Designing a minibinder for ribosomal protein uL24

The target is uL24, a protein of the large subunit of the bacterial ribosome.

Target sequence: MKRLKIHKGDQVMVVSGKEAGKSGKVMRVEAAEGRVVVEHLNMLKKHTKPHPKKNPQGGVIEHEGPIDISNVMLMCPSCDHPTRVGYRFTEGGAKIRVCRRPGCGSDIDKA

The starting design is a minibinder of 64 residues: GFNLEAHISNYGYVPEKYRDRFVDGIAERIKESGEKEEALRRLKELAKDEEEQEFYRRLKERLQ

Backbone model:
Amino acid sequence: MKRLKIHKGDQVMVVSGKEAGKSGKVMRVEAAEGRVVVEHLNMLKKHTKPHPKKNPQGGVIEHEGPIDISNVMLMCPSCDHPTRVGYRFTEGGAKIRVCRRPGCGSDIDKA
Amino acid sequence: GFNLEAHISNYGYVPEKYRDRFVDGIAERIKESGEKEEALRRLKELAKDEEEQEFYRRLKERLQ
Repeated sequence: MKRLKIHKGDQVMVVSGKEAGKSGKVMRVEAAEGRVVVEHLNMLKKHTKPHPKKNPQGGVIEHEGPIDISNVMLMCPSCDHPTRVGYRFTEGGAKIRVCRRPGCGSDIDKA
Repeated sequence: GFNLEAHISNYGYVPEKYRDRFVDGIAERIKESGEKEEALRRLKELAKDEEEQEFYRRLKERLQ
């Protein structure tokens, strides 16, 4: 299982499709499928039966659906712009993500 | 408001291969909202540099 360039807690922007231009925080990563779930994006409707404790009246609820990782870009926490993810090694040998934007180059991960 | 500002400011960071799809997605939302004239007015005011003006022009083409 490879570590994906996008991690839980990252801010990302959608680059294609109906959600294009919207951004949000990654709630979880589905690494095997190459997909992410982003807070408040790709809202899907689910029709529910009435349930006495969880949803007494039933109806329609919304939840975040998965988005293919190829359709998102990381938002750099330092410059607040979408960026491609670069990498560098720390003095301790850890591989960390860096912003590849020419005017920024800040570390994304804390070593 | 801030959504349009974010879209135009981020366009220049979108790789060329996604730019058409990026604009298409935004155009579809504007068409569904029924507010294309207001969106175009605001984007015209917001567009400063060459890439932002390109975003405006491409979006206008799709909404006309």

The site on the target combines strand residues, including M13, G21, K22 and M73, with loops that carry V15 through A20, S70, D80 through P82, and R101. The binder meets it with its first helix (H7, N10 and Y13), a loop (P15) and its second helix (Y18, R21, F22 and R29).

The complexes described here are models, and every binding outcome is a prediction drawn from them, not a measurement. Each trial makes one swap in the incumbent, the best design so far, and is judged against it.

Trial 1. Q: What does A to R at position 6, in the binder's first helix, do? A: It is predicted to improve binding. Alanine has no lasting contact with the target, whereas arginine forms a salt bridge with the target's D80. A long, positively charged side chain suits an acidic residue beyond alanine's reach, which probably explains the gain. The R6 design becomes the incumbent.

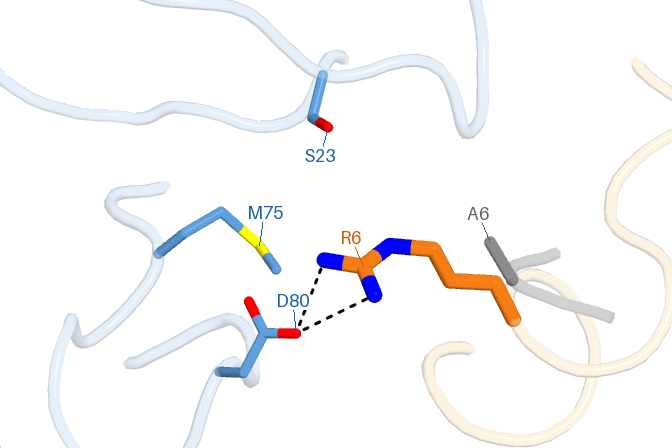
A to R at position 6 with the target's S23, M75 and D80; in the close-ups, the old side chain is gray, the new one orange and the target's residues blue. Only one of the repeated predictions is pictured each time, with dashes for its possible hydrogen bonds; the text follows the consensus of the predictions, so the two can differ.

Trial 2. Q: How does R to F at position 21, in the second helix, fare? A: Predicted affinity falls sharply. The binder's R21 lies against the target's S16, but with phenylalanine the model cannot place the binder reliably. A rigid, nonpolar ring may be a poor substitute for a flexible, charged chain beside this small polar residue. The incumbent stays.

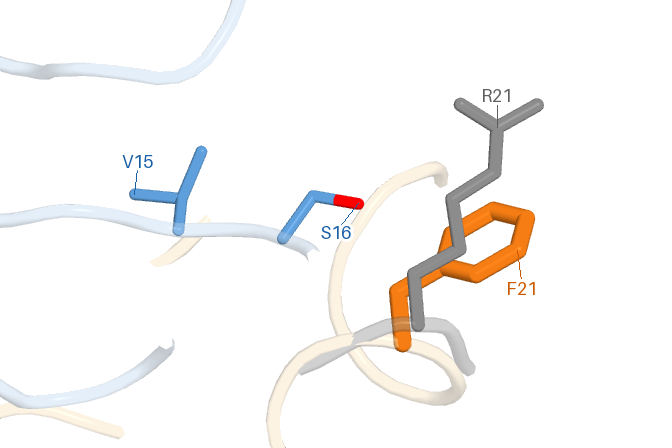
R to F at position 21, with the target's V15 and S16.

Trial 3. Q: What about F to V at position 22, the next residue along? A: Predicted binding is much weaker. The binder's F22 nestles among the target's M13, V15, A20 and G21, a largely nonpolar patch, and the valine variant has no dependable binding arrangement. Valine is also hydrophobic, but is probably too short to cover the patch. F22 is kept.

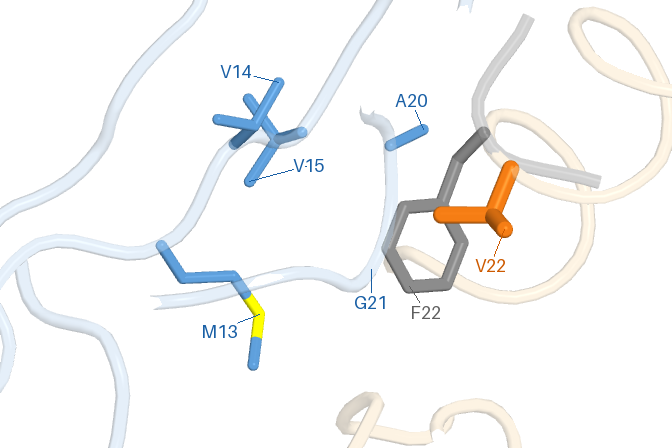
F to V at position 22, with the target's M13, V14, V15, A20 and G21.

Trial 4. Q: What follows from G to A at position 25, also in the second helix? A: The swap is predicted to be very harmful. The binder's G25 only grazes the target's G17 and A20, yet adding a methyl group leaves the placement of the binder uncertain. Alanine usually suits a helix better than glycine, so the likely trouble is lack of room against the target's loop. Glycine stays.

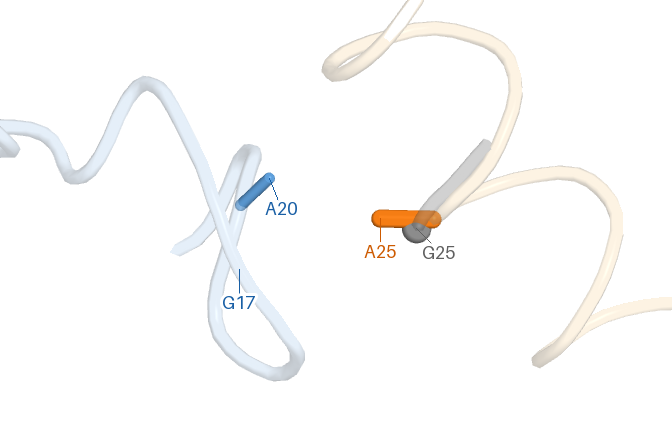
G to A at position 25, with the target's G17 and A20.

Trial 5. Q: What is the effect of Y to E at position 13, in the first helix? A: It is predicted to impair binding severely. In the incumbent, Y13 rests against the target's H81, P82 and R101 and hydrogen-bonds to R101. Glutamate could in principle pair with that arginine, but no reliable complex emerges. The ring's broad surface seems to matter more than a complementary charge, and Y13 is retained.

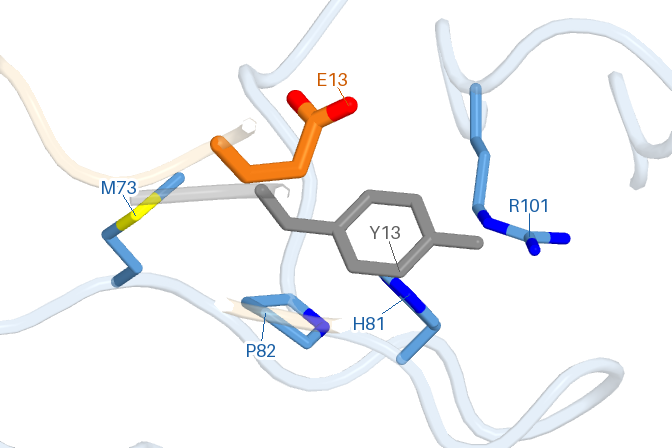
Y to E at position 13, with the target's M73, H81, P82 and R101.

Trial 6. Q: How does the design respond to R to D at position 6? A: Predicted affinity drops steeply. The salt bridge from the binder's R6 to the target's D80 is no longer possible, and the model finds no convincing way to dock the variant. Aspartate would put a negative charge near another, so repulsion is a plausible cause. The incumbent keeps R6.

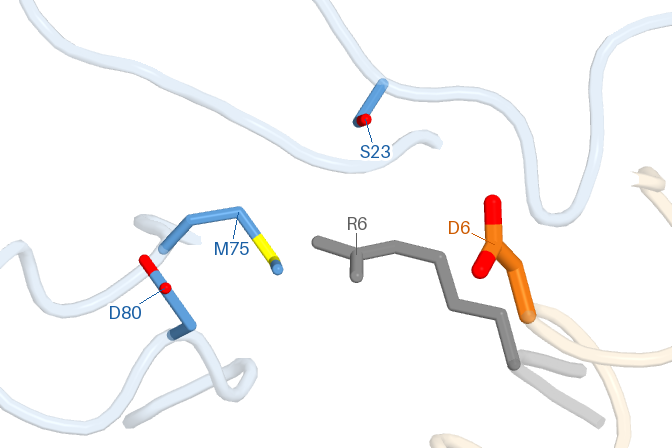
R to D at position 6, with the target's S23, M75 and D80.

Trial 7. Q: What comes of R to L at position 29, in the second helix? A: Predicted binding weakens greatly. The binder's R29 hydrogen-bonds to the backbone of the target's K18 and A20 and leans on K22, despite their shared positive charge. Leucine removes that charge, but its side chain cannot donate hydrogen bonds, and the modeled complex becomes unreliable. The backbone bonds appear to outweigh any repulsion, and R29 stays.

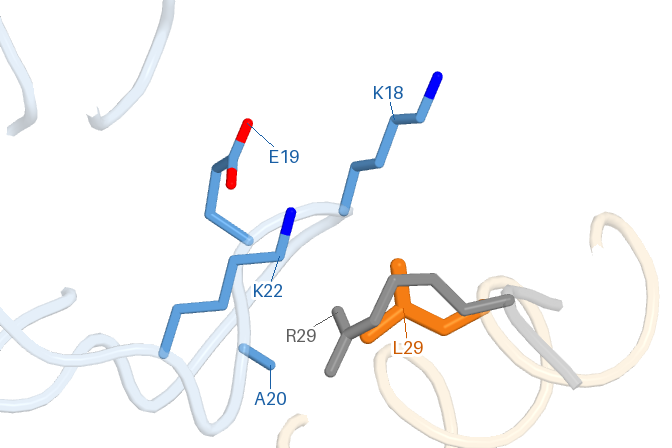
R to L at position 29, with the target's K18, E19, A20 and K22.

Trial 8. Q: What happens with R to I at position 6? A: This is predicted to be strongly harmful. Isoleucine cannot form arginine's salt bridge with the target's D80, and the binder's position is left in doubt. The missing bridge is unlikely to be the whole story, since the starting design docks with alanine here. A branched, greasy side chain may sit badly near the acid or in the helix. The swap is dropped.

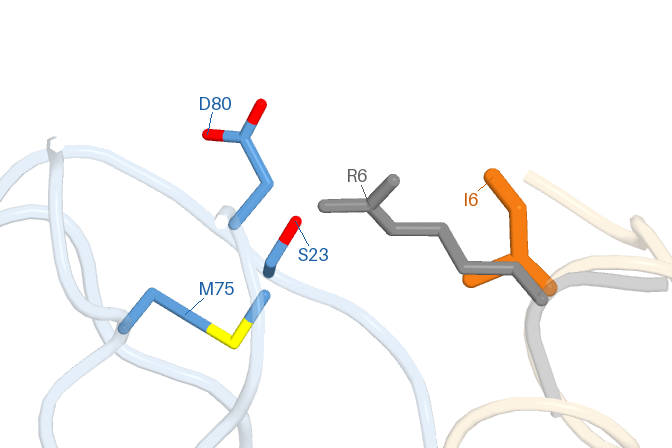
R to I at position 6, with the target's S23, M75 and D80.

Trial 9. Q: Where does G to L at position 25 lead? A: Predicted affinity falls a long way. Glycine lets the second helix skim the target's G17 and A20, while leucine, like alanine, yields no trustworthy complex. The two results together suggest that the helix passes too close to the target's loop to admit a side chain. G25 remains.

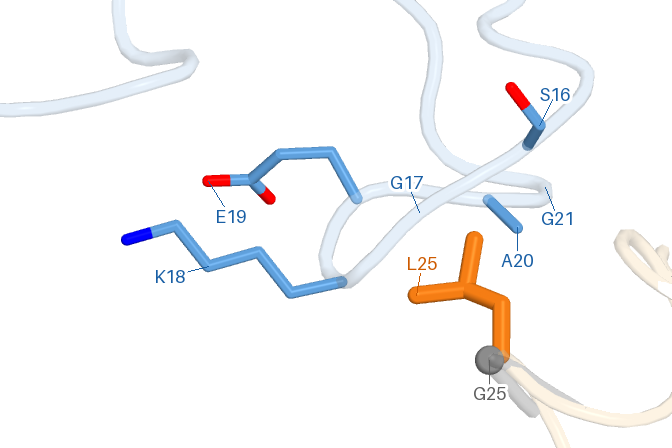
G to L at position 25, with the variant laid onto the earlier design's pose and the target's S16, G17, K18, E19, A20 and G21 drawn.

Trial 10. Q: What does F to Y at position 22 bring? A: It is predicted to be harmless, with no clear gain. Tyrosine keeps phenylalanine's contacts with the target's M13, V15 and G21, though not with A20, and its backbone hydrogen-bonds to the backbone of V15. A ring of much the same size apparently covers the patch about as well. The incumbent keeps F22.

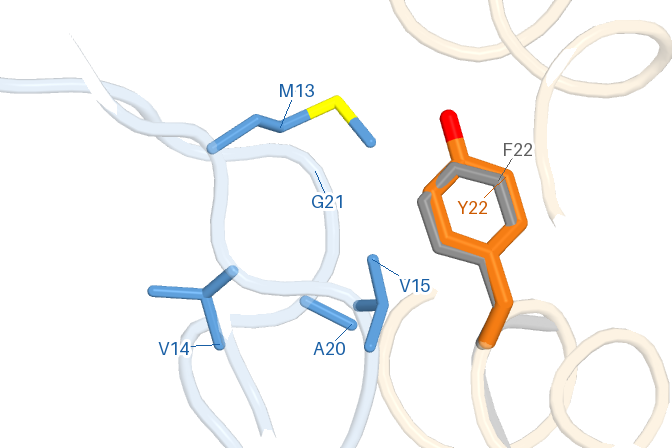
F to Y at position 22, with the target's M13, V14, V15, A20 and G21.

Trial 11. Q: And R to Y at position 21? A: The swap is predicted to impair binding heavily. Where arginine lies along the target's S16, tyrosine leaves the model without a credible docked arrangement. Its hydroxyl does not remedy what is seen with phenylalanine, which points to the bulky ring, the lost charge or both. R21 stays.

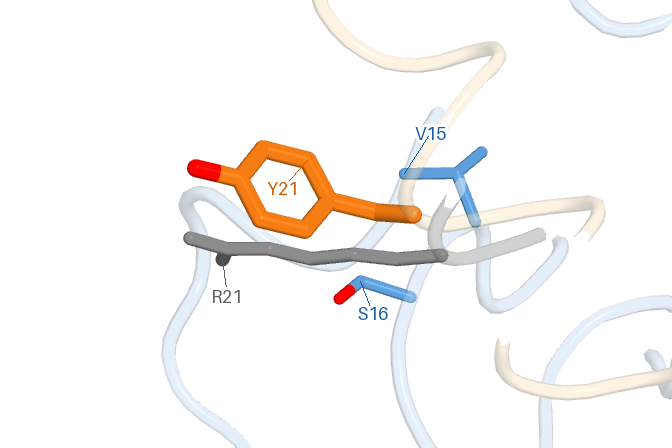
R to Y at position 21, with the target's V15 and S16.

Trial 12. Q: How does F to W at position 22 turn out? A: Predicted binding is weaker. Tryptophan touches the same target residues as phenylalanine, M13, V15, A20 and G21, and shows a backbone-to-backbone hydrogen bond with V15. Elsewhere, however, the binder's Y18 loses its hydrogen bond to the backbone of the target's S70, and the binder's K17 comes near the target's like-charged R84. The larger ring may nudge the binder out of position, and it is not adopted.

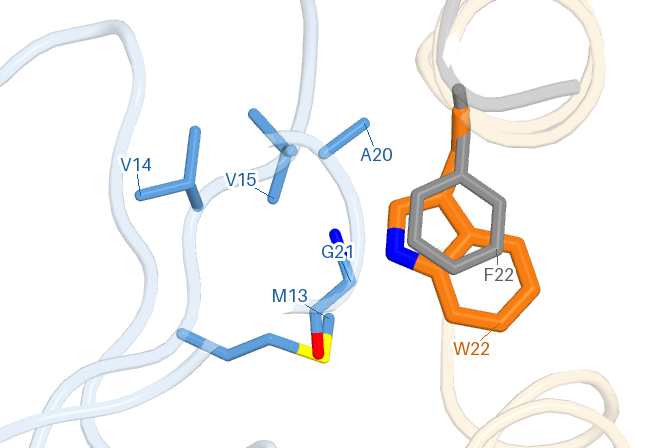
F to W at position 22, with the target's M13, V14, V15, A20 and G21.

Trial 13. Q: What results from F to E at position 2, in the loop at the binder's N-terminus? A: Predicted affinity rises sharply. Neither residue has a lasting contact with the target, so the contacts do not explain the result. Replacing a greasy ring with an acid might benefit the binder's own structure or its overall charge, but that is conjecture. The design with E2 and R6 becomes the incumbent.

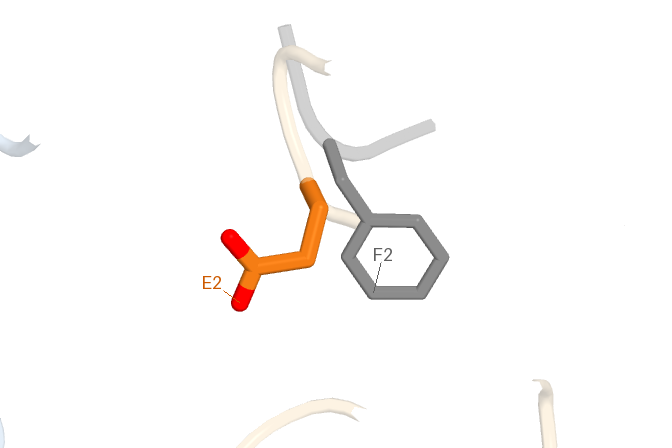
F to E at position 2, with no target residue close enough to be drawn.

Trial 14. Q: What is the outcome of R to M at position 21? A: It is predicted to be harmful. Methionine lies against the target's S16 just as arginine does, so the contacts alone do not account for the loss. Since it keeps a docked complex where the aromatic residues do not, a slim, flexible chain seems to fit here, with arginine's charged tip perhaps adding something more. R21 is kept.

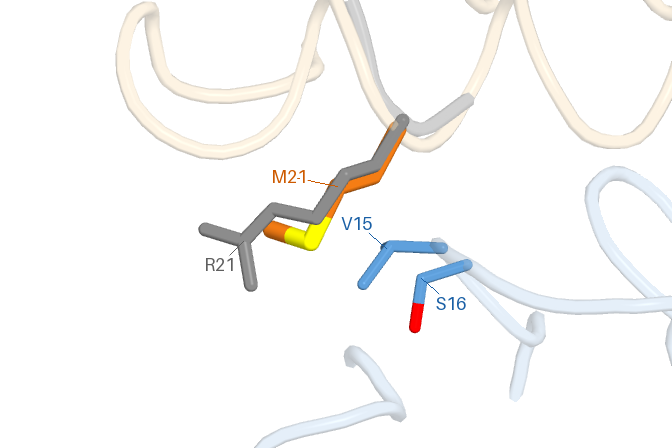
R to M at position 21, with the target's V15 and S16.

Trial 15. Q: How does R to N at position 29 compare? A: Predicted binding is far weaker. Asparagine still hydrogen-bonds to the backbone of the target's K18, but lacks arginine's bond to A20 and its contact with K22. Taken with the leucine result, this suggests that the position needs both reach and hydrogen-bond donors. The incumbent stands.

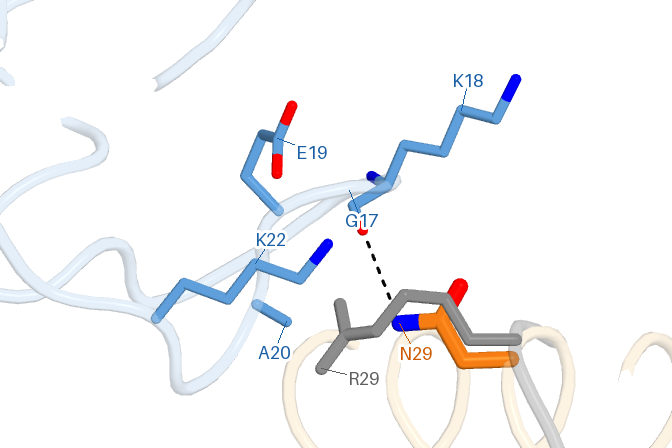
R to N at position 29, with the target's G17, K18, E19, A20 and K22.

Trial 16. Q: What does R to H at position 6 do? A: Predicted affinity is essentially unchanged. Histidine makes no lasting target contact, so the salt bridge with D80 disappears, as does a hydrogen bond the incumbent makes from its N10 to the target's H81. The contacts do not explain why this costs so little. At least with E2 present, the bridge appears dispensable, though R6 stays in the incumbent.

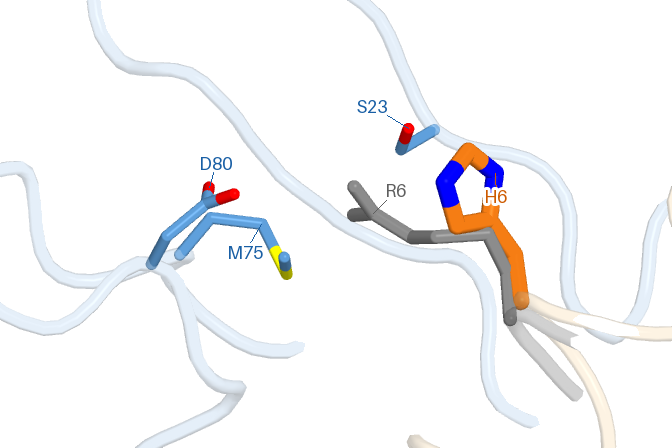
R to H at position 6, with the target's S23, M75 and D80.

Trial 17. Q: What about N to Y at position 10, in the first helix? A: The swap is predicted to be neutral. Asparagine touches the target's M13 and P82 and hydrogen-bonds to H81. Tyrosine keeps M13 and P82, also presses against M75 and H81, and hydrogen-bonds to the backbone of D80 instead. The wider contact may simply offset the bond given up, and N10 is retained.

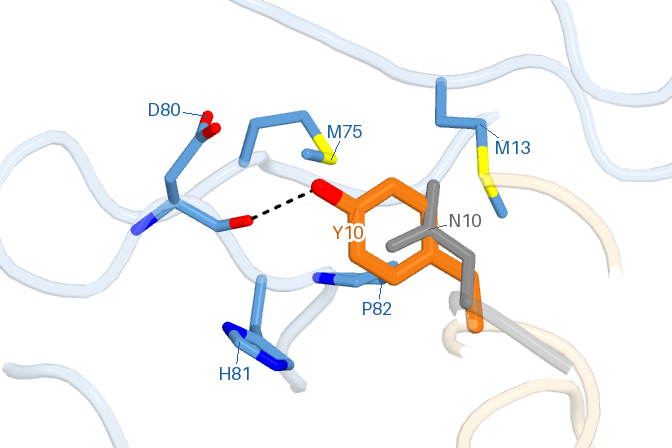
N to Y at position 10, with the target's M13, M75, D80, H81 and P82.

Trial 18. Q: What happens with I to Y at position 26, in the second helix? A: Predicted affinity falls steeply. Both residues merely brush the target's A20, but the binder's N10 loses its hydrogen bond to the target's H81. That bond also vanishes at little cost with H6, so the contacts do not explain a loss this large. Tyrosine may disturb the way the binder's own helices fit together. I26 stays.

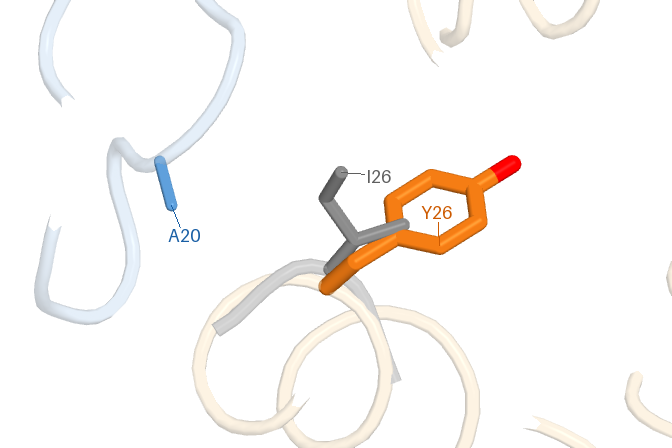
I to Y at position 26, with the target's A20.

The best design overall is the one from trial 13, carrying A to R at position 6 and F to E at position 2. Its predicted binding is much stronger than that of the starting design, and its interface is modeled with confidence.

Final sequence: GENLERHISNYGYVPEKYRDRFVDGIAERIKESGEKEEALRRLKELAKDEEEQEFYRRLKERLQ

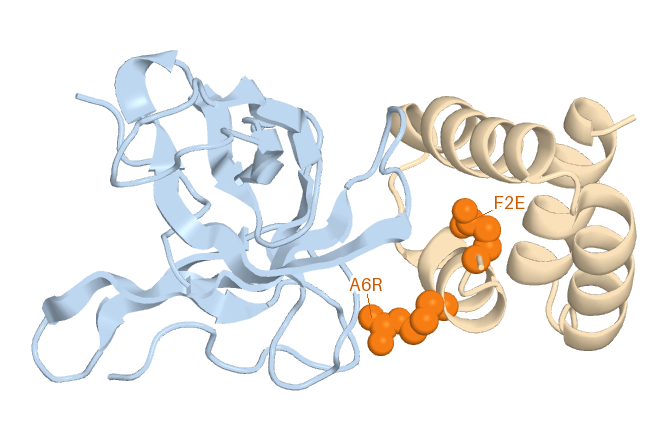
The whole final complex, with the target in pale blue, the binder in pale orange and the side chains that differ from the start as orange spheres.

For this target, the predictions favor a second helix that fits closely against the stretch from M13 to K22. Binder position 22 needs a medium-sized aromatic ring, F or Y, for the nonpolar patch around the target's M13 and V15; valine seems too small and tryptophan too large. Position 25 favors glycine, apparently for lack of room. Position 29 favors arginine, which reaches the backbone of the target's K18 and A20 even with K22 nearby. Arginine is also preferred at position 21, beside the target's S16, where aromatic rings are best avoided, as is tyrosine in place of I26.

In the first helix, the predictions favor tyrosine over glutamate at position 13, against the target's H81, P82 and R101. Position 10 accepts asparagine or tyrosine. Position 6, near the target's D80, does well with arginine or histidine and badly with aspartate or isoleucine. The binder's H7, P15 and Y18 complete the modeled interface, against the target's G21, M73, and V15 and S70 respectively, but no swap tests them. Away from the interface, the predictions strongly favor glutamate over phenylalanine at position 2, so residues that do not touch the target deserve attention too.